# A minibinder on the helical surface of an Acidisoma response regulator

The surface this binder covers is a strip of hydrophobic side chains, mostly on one helix, bordered by glutamates and an asparagine. It belongs to a response regulator from an unclassified Acidisoma, and the sequence shown may be a single domain of that protein. The binder has 69 residues and lays its first and third helices across the strip. Structures and outcomes alike are computed, not measured: each effect comes from comparing predicted interfaces.

Target: MLLVEDEAFISLLIQEAVTNLGCDIVGPTTTIAASIALLDVEQIDVALVDLALNGELCLPVADVLVDKGIPFAFVTGFGSEMLRGTRHADVPILSKPFSLPALAKLVRQLAADAAATVGEQPAS

Starting binder: SRPKLTRLLKKIRRTIREFRAPQELRELVFKLFEDEIEEVARLEGMDLEELKRRVREFIRRMIEIMQQQ

Predicted starting complex, target first:
Amino acid sequence: MLLVEDEAFISLLIQEAVTNLGCDIVGPTTTIAASIALLDVEQIDVALVDLALNGELCLPVADVLVDKGIPFAFVTGFGSEMLRGTRHADVPILSKPFSLPALAKLVRQLAADAAATVGEQPAS
Amino acid sequence: SRPKLTRLLKKIRRTIREFRAPQELRELVFKLFEDEIEEVARLEGMDLEELKRRVREFIRRMIEIMQQQ
Repeated sequence: MLLVEDEAFISLLIQEAVTNLGCDIVGPTTTIAASIALLDVEQIDVALVDLALNGELCLPVADVLVDKGIPFAFVTGFGSEMLRGTRHADVPILSKPFSLPALAKLVRQLAADAAATVGEQPAS
Repeated sequence: SRPKLTRLLKKIRRTIREFRAPQELRELVFKLFEDEIEEVARLEGMDLEELKRRVREFIRRMIEIMQQQ
């Protein structure tokens, strides 16, 4: 799992919870540039992406994830209204502050989506 | 972008994990790091009382995570 989150308190809580679910963490990354660079060189199955990273919308990372067919969700302390009318309008949202059950449910859904995608995209 | 804060939180996480600290010991865990918390606040320009509050909450939530299956 790629984790894109610039806030250390939240990042370390997510990392511990996700590792307990049996996922390996790639990153975490704290900038758009570092996230895109890592997506170019690492095998990423799923991602969690902070919607507002360092005061910027993390849409360039989301665009790369879509183009690569990688299932992902946004993490946000604000609503998803700004995503309306974009290609990301239907991306799942984890609202901050989040509960552990909500995070676990979302991670399990992303993992299921990744397994289905592998069955639909034969190796080139 | 706060490397000293990140290192401090990783040390706290490691201590909770290695000792399997229960919620009853969360204030003891906090006190073990109180001097480093004060130093990190000074060196990284953070409000000390706000940092203490956030670290206490981090300890509580981290113990909760580690107690779940």

Mutations always refer to the binder. Each variant is built on the baseline, the best design so far, and compared with it.

## The hydrophobic strip

Problem: What does L9V/F58Y/E64Q, spread over helices 1 and 3, do to the starting design?

Solution: It is predicted to diminish binding sharply. In the baseline, binder L9 rests on target A8, F9 and L12, binder F58 on target F9, L12 and L13, and binder E64 on target L100. The variant cannot be placed reliably. A shortened side chain or a buried hydroxyl could spoil the packing, but no single mutation can be blamed.

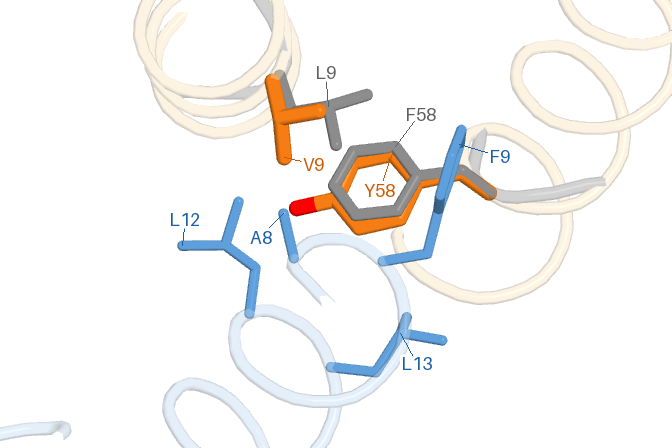
L9V and F58Y overlaid on the baseline pose by target A8, F9, L12 and L13, with old side chains gray, new ones orange and target residues blue. Here and below, any dashes link polar atoms that lie close in one sampled model; some don't hold up in repeat predictions, and the text doesn't count them.

Problem: How does the aromatic pair L5Y/I65F fare?

Solution: It is predicted to bind far worse. Binder L5 touches target F9, while binder I65 nestles among target L13, E16, A17 and L100, its backbone hydrogen-bonding to target N20. The variant's docking is uncertain, perhaps because one or both rings are too bulky.

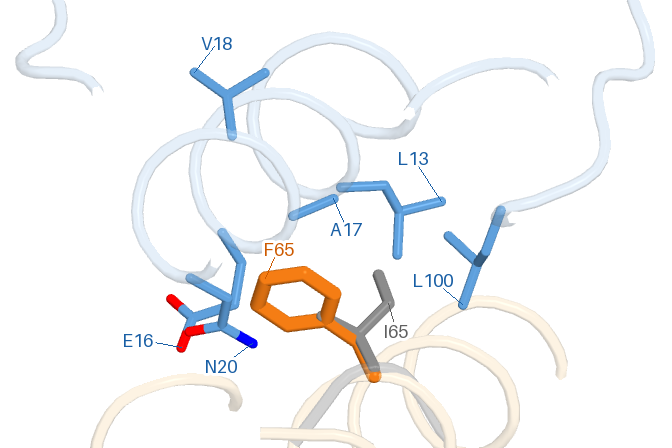
I65F overlaid on the baseline pose, with target L13, E16, A17, V18, N20 and L100.

## Helix 2 and the ends of the binder

Problem: Does K31R, in helix 2, change anything?

Solution: Predicted binding stays about the same. Neither side chain keeps contact with the target, and the positive charge is preserved.

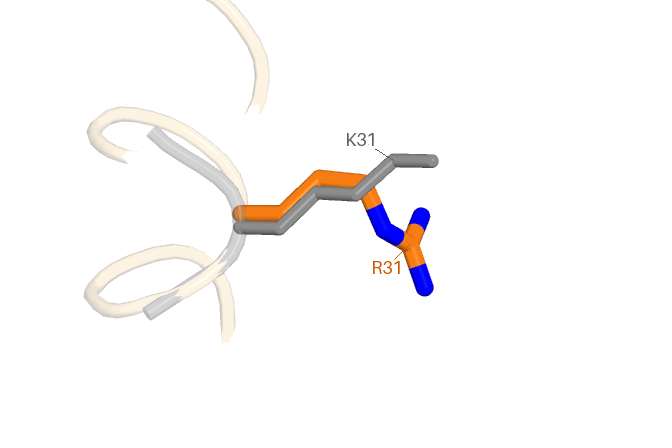
K31R, with no target residue near enough to show.

Problem: What about K4R/M66I, near the two termini?

Solution: Again, predicted binding hardly moves, so neither mutation is kept. Binder position 4 stays off the target, and isoleucine at 66 leans on target E16 as methionine does. Binder Q69 gains a hydrogen bond to target N20, with no evident net benefit.

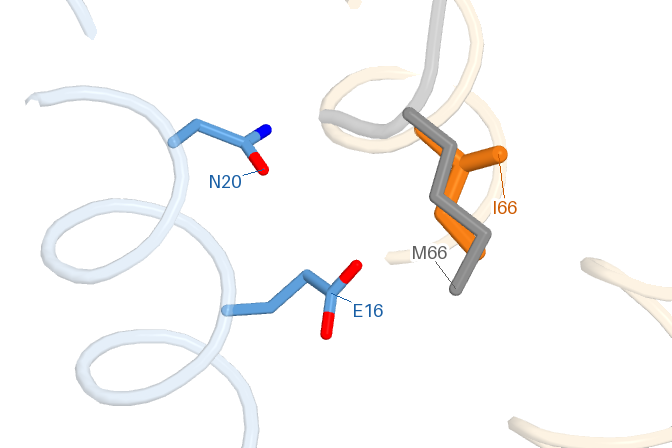
M66I beside target E16 and N20.

## Around target F9 and along helix 3

Problem: What happens with R54F in helix 3?

Solution: The mutation is predicted to diminish binding greatly. Binder R54 forms a salt bridge with target E7 and lies against target F9. Phenylalanine yields no dependable pose, and a rigid, nonpolar ring may be ill suited to this charged border.

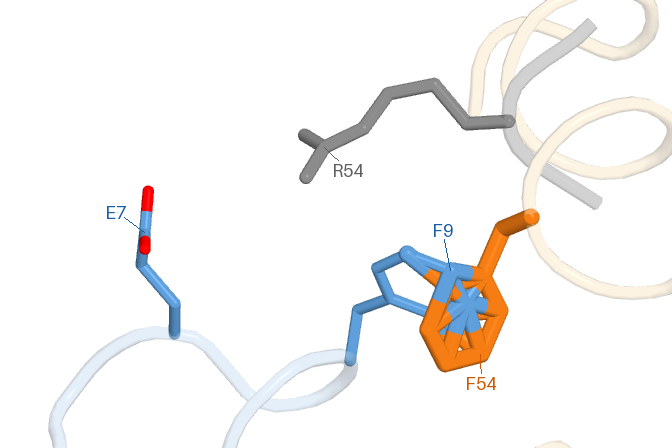
R54F beside target E7 and F9.

Problem: How does L9F, in helix 1, compare?

Solution: It is predicted to bind much worse. Leucine fits against target A8, F9 and L12, whereas the variant has no clear docking position. As this is a lone mutation, it suggests that hydrophobicity is not enough here and that shape matters.

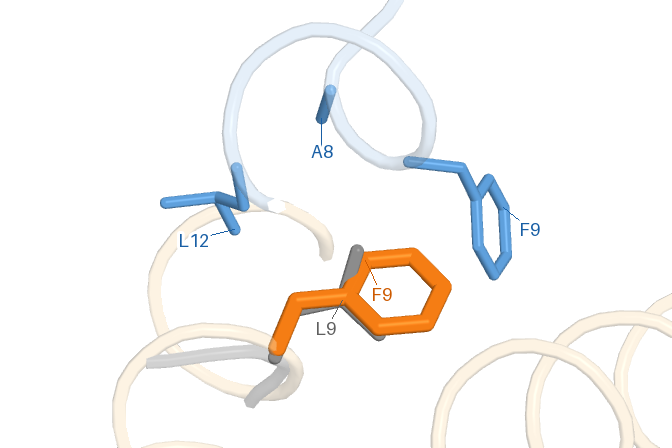
L9F overlaid on the baseline pose, with target A8, F9 and L12.

Problem: What follows from two leucines in helix 3, F58L/I65L?

Solution: Predicted binding falls steeply. Binder F58 and I65 together span the strip from target F9 to L100, and the variant's placement is unreliable. Leucine is smaller than phenylalanine and branches differently from isoleucine, so either swap could disturb the fit.

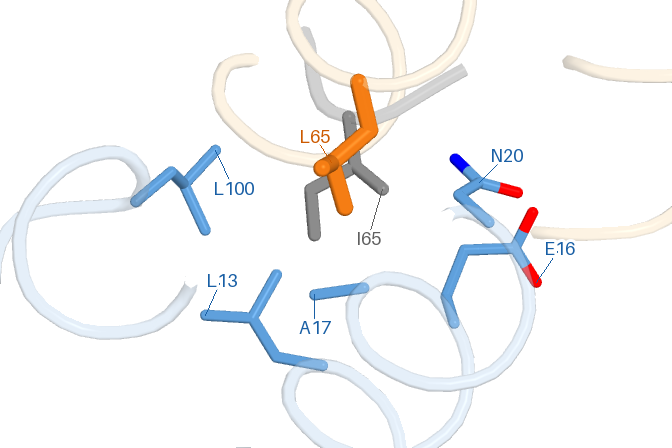
I65L among target L13, E16, A17, N20 and L100.

Problem: What is the effect of R17K/R54A/E64A?

Solution: This variant is predicted to bind far worse. In the baseline, binder R17 and R54 form salt bridges with target E16 and E7 respectively, and binder E64 touches target L100. No trustworthy pose emerges, and the three mutations' effects cannot be separated.

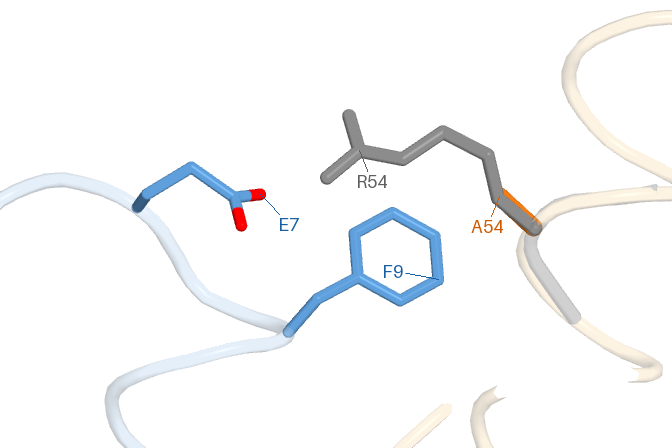
R54A overlaid on the baseline pose, with target E7 and F9.

Problem: Where does R54V land?

Solution: It is predicted to diminish binding, though less than R54F does. Valine cannot pair with target E7, and whether it still meets target F9 is unclear because the pose is uncertain. Its branched shape also tends to disfavor helices.

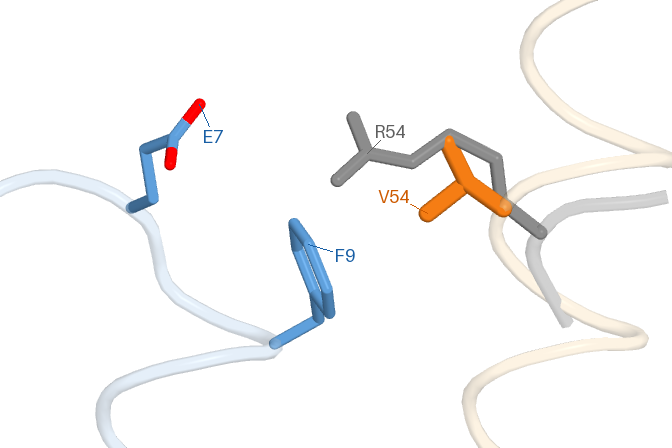
R54V near target E7 and F9.

Problem: And R54S?

Solution: Predicted binding is essentially unchanged, and the baseline stands. Serine gives up the salt bridge to target E7 but still touches target F9. The bridge therefore looks dispensable, and the trouble with phenylalanine and valine may lie in their shape or nonpolar character.

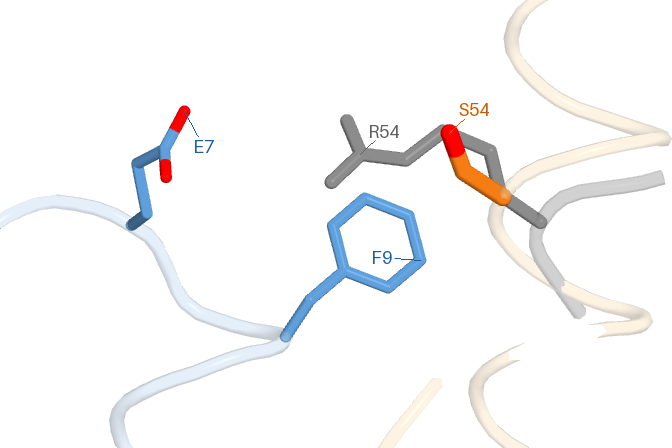
R54S near target E7 and F9.

## Helix 1, the loops and the far end of helix 3

Problem: What does P22K/L28A do, in a loop and in helix 2?

Solution: The pair is predicted to boost binding and becomes the baseline. Neither position holds a contact with the target before or after, so contacts do not explain the gain. An effect on the binder's own fold is possible.

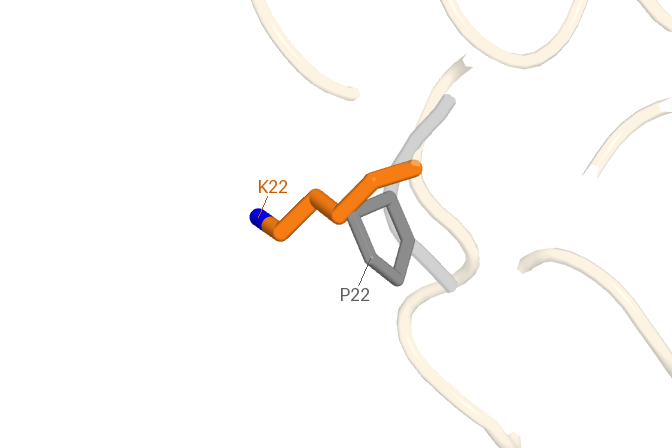
P22K, with no target residue within drawing range.

Problem: How does L9I/E64S fare on this baseline?

Solution: It is predicted to bind much worse. Isoleucine still reaches target A8, F9 and L12, but serine only grazes target L100, which glutamate rests against. That weaker contact or a subtly poorer fit at binder position 9 could be responsible.

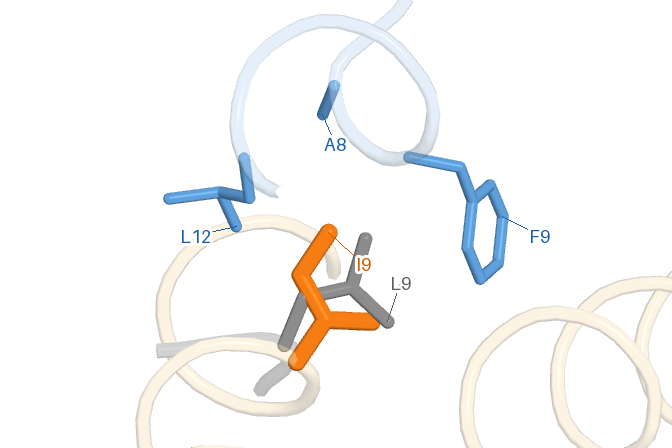
L9I against target A8, F9 and L12.

Problem: What comes of L25Q/Q67E/Q68A?

Solution: The variant is predicted to bind better, and all three mutations carry forward. Binder positions 25 and 67 remain clear of the target, and alanine at 68 gives up glutamine's contact with target L100. That contact appears expendable, but the gain has no evident source at the interface.

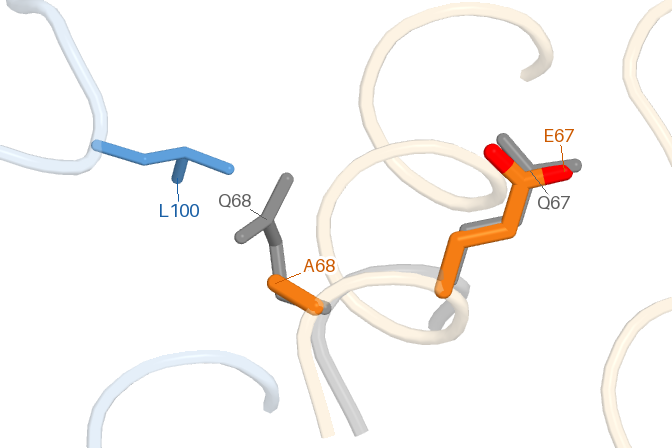
Q68A and Q67E near target L100.

Problem: What does R13Y/M66Y/Q69T do?

Solution: A large drop in binding is predicted. Binder R13 only brushes target L12, Q15 and E16, whereas its tyrosine replacement rests on E16. Binder Y66 keeps methionine's contact with E16 and adds a hydrogen bond to it, while threonine at 69 loosens glutamine's hold on target N20.

Meanwhile, binder F58 and I65 lose touch with target L13, and I65 trades its backbone hydrogen bond to N20 for simple packing. The new contacts at the edge may come at the expense of the center.

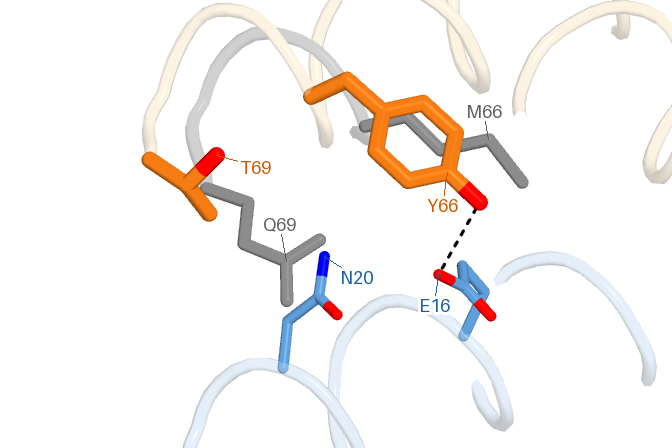
M66Y and Q69T beside target E16 and N20.

Problem: How does F19E, in helix 1, affect the design?

Solution: It is predicted to boost binding and joins the baseline. Neither residue has a lasting contact with the target. Replacing a hydrophobic ring with a charge may suit the binder's own surface, but the contacts offer no explanation.

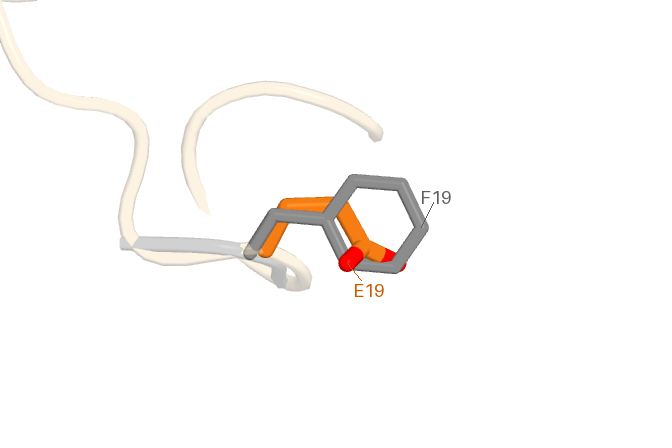
F19E, with no target residue close enough to appear.

## From target F9 to L100

Problem: What is the result of L9D/L51F/E64A?

Solution: Predicted binding is far weaker. Binder L9 and L51 both lie against target F9, and binder E64 against target L100, but the variant cannot be docked with confidence. Burying aspartate in a nonpolar patch is a plausible cause, although the other mutations may contribute.

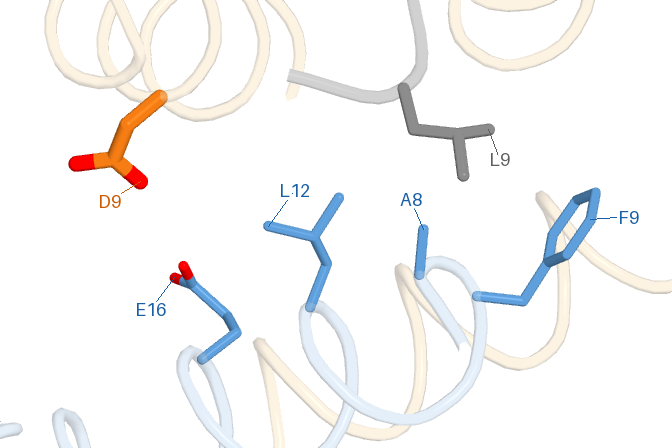
L9D overlaid on the baseline pose, with target A8, F9, L12 and E16.

Problem: And L51K/E64D/I65A, all in helix 3?

Solution: This variant is predicted to bind much worse. Lysine still touches target F9, but the shorter aspartate scarcely reaches target L100. Alanine at 65 retains the L100 contact and the backbone hydrogen bond to target N20, yet loses target L13, E16 and A17. Binder F58 also slips off L13, so thinner packing is a likely contributor.

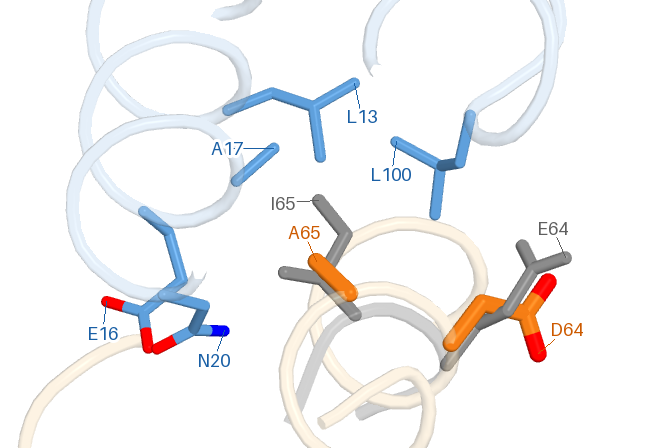
I65A and E64D with target L13, E16, A17, N20 and L100.

## The overall design and what the target favors

The best design carries F19E/P22K/L25Q/L28A/Q67E/Q68A. It is predicted to bind far better than the start, with a confidently modelled interface.

Final binder: SRPKLTRLLKKIRRTIREERAKQEQREAVFKLFEDEIEEVARLEGMDLEELKRRVREFIRRMIEIMEAQ

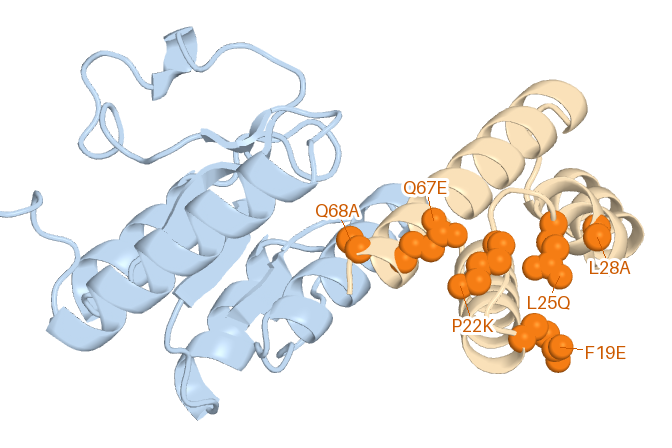
The final complex, with the target pale blue, the binder pale orange and side chains that differ from the start as orange spheres.

The predictions favor keeping the original hydrophobic core. Binder L5, L9, L51, V55 and F58 surround target F9, while binder F58, R61, M62 and I65 cover target L13. Leucine at 9, phenylalanine at 58 and isoleucine at 65 are the safest choices, although only position 9 is tested alone.

At the rim, the favored design keeps binder R17 paired with target E16, binder R61 hydrogen-bonded to the backbone of target F98, and binder E64 against target L100. Every variant altering E64 fares much worse, but always alongside other mutations. Binder position 54 accepts arginine or serine, and position 66 appears to take methionine or isoleucine.

The predictions argue against phenylalanine at binder position 9, against phenylalanine or valine at 54, and against changes that pull the binder off target L13. The modelled gains come instead from mutations whose new side chains make no steady contact with the target, with the core left intact.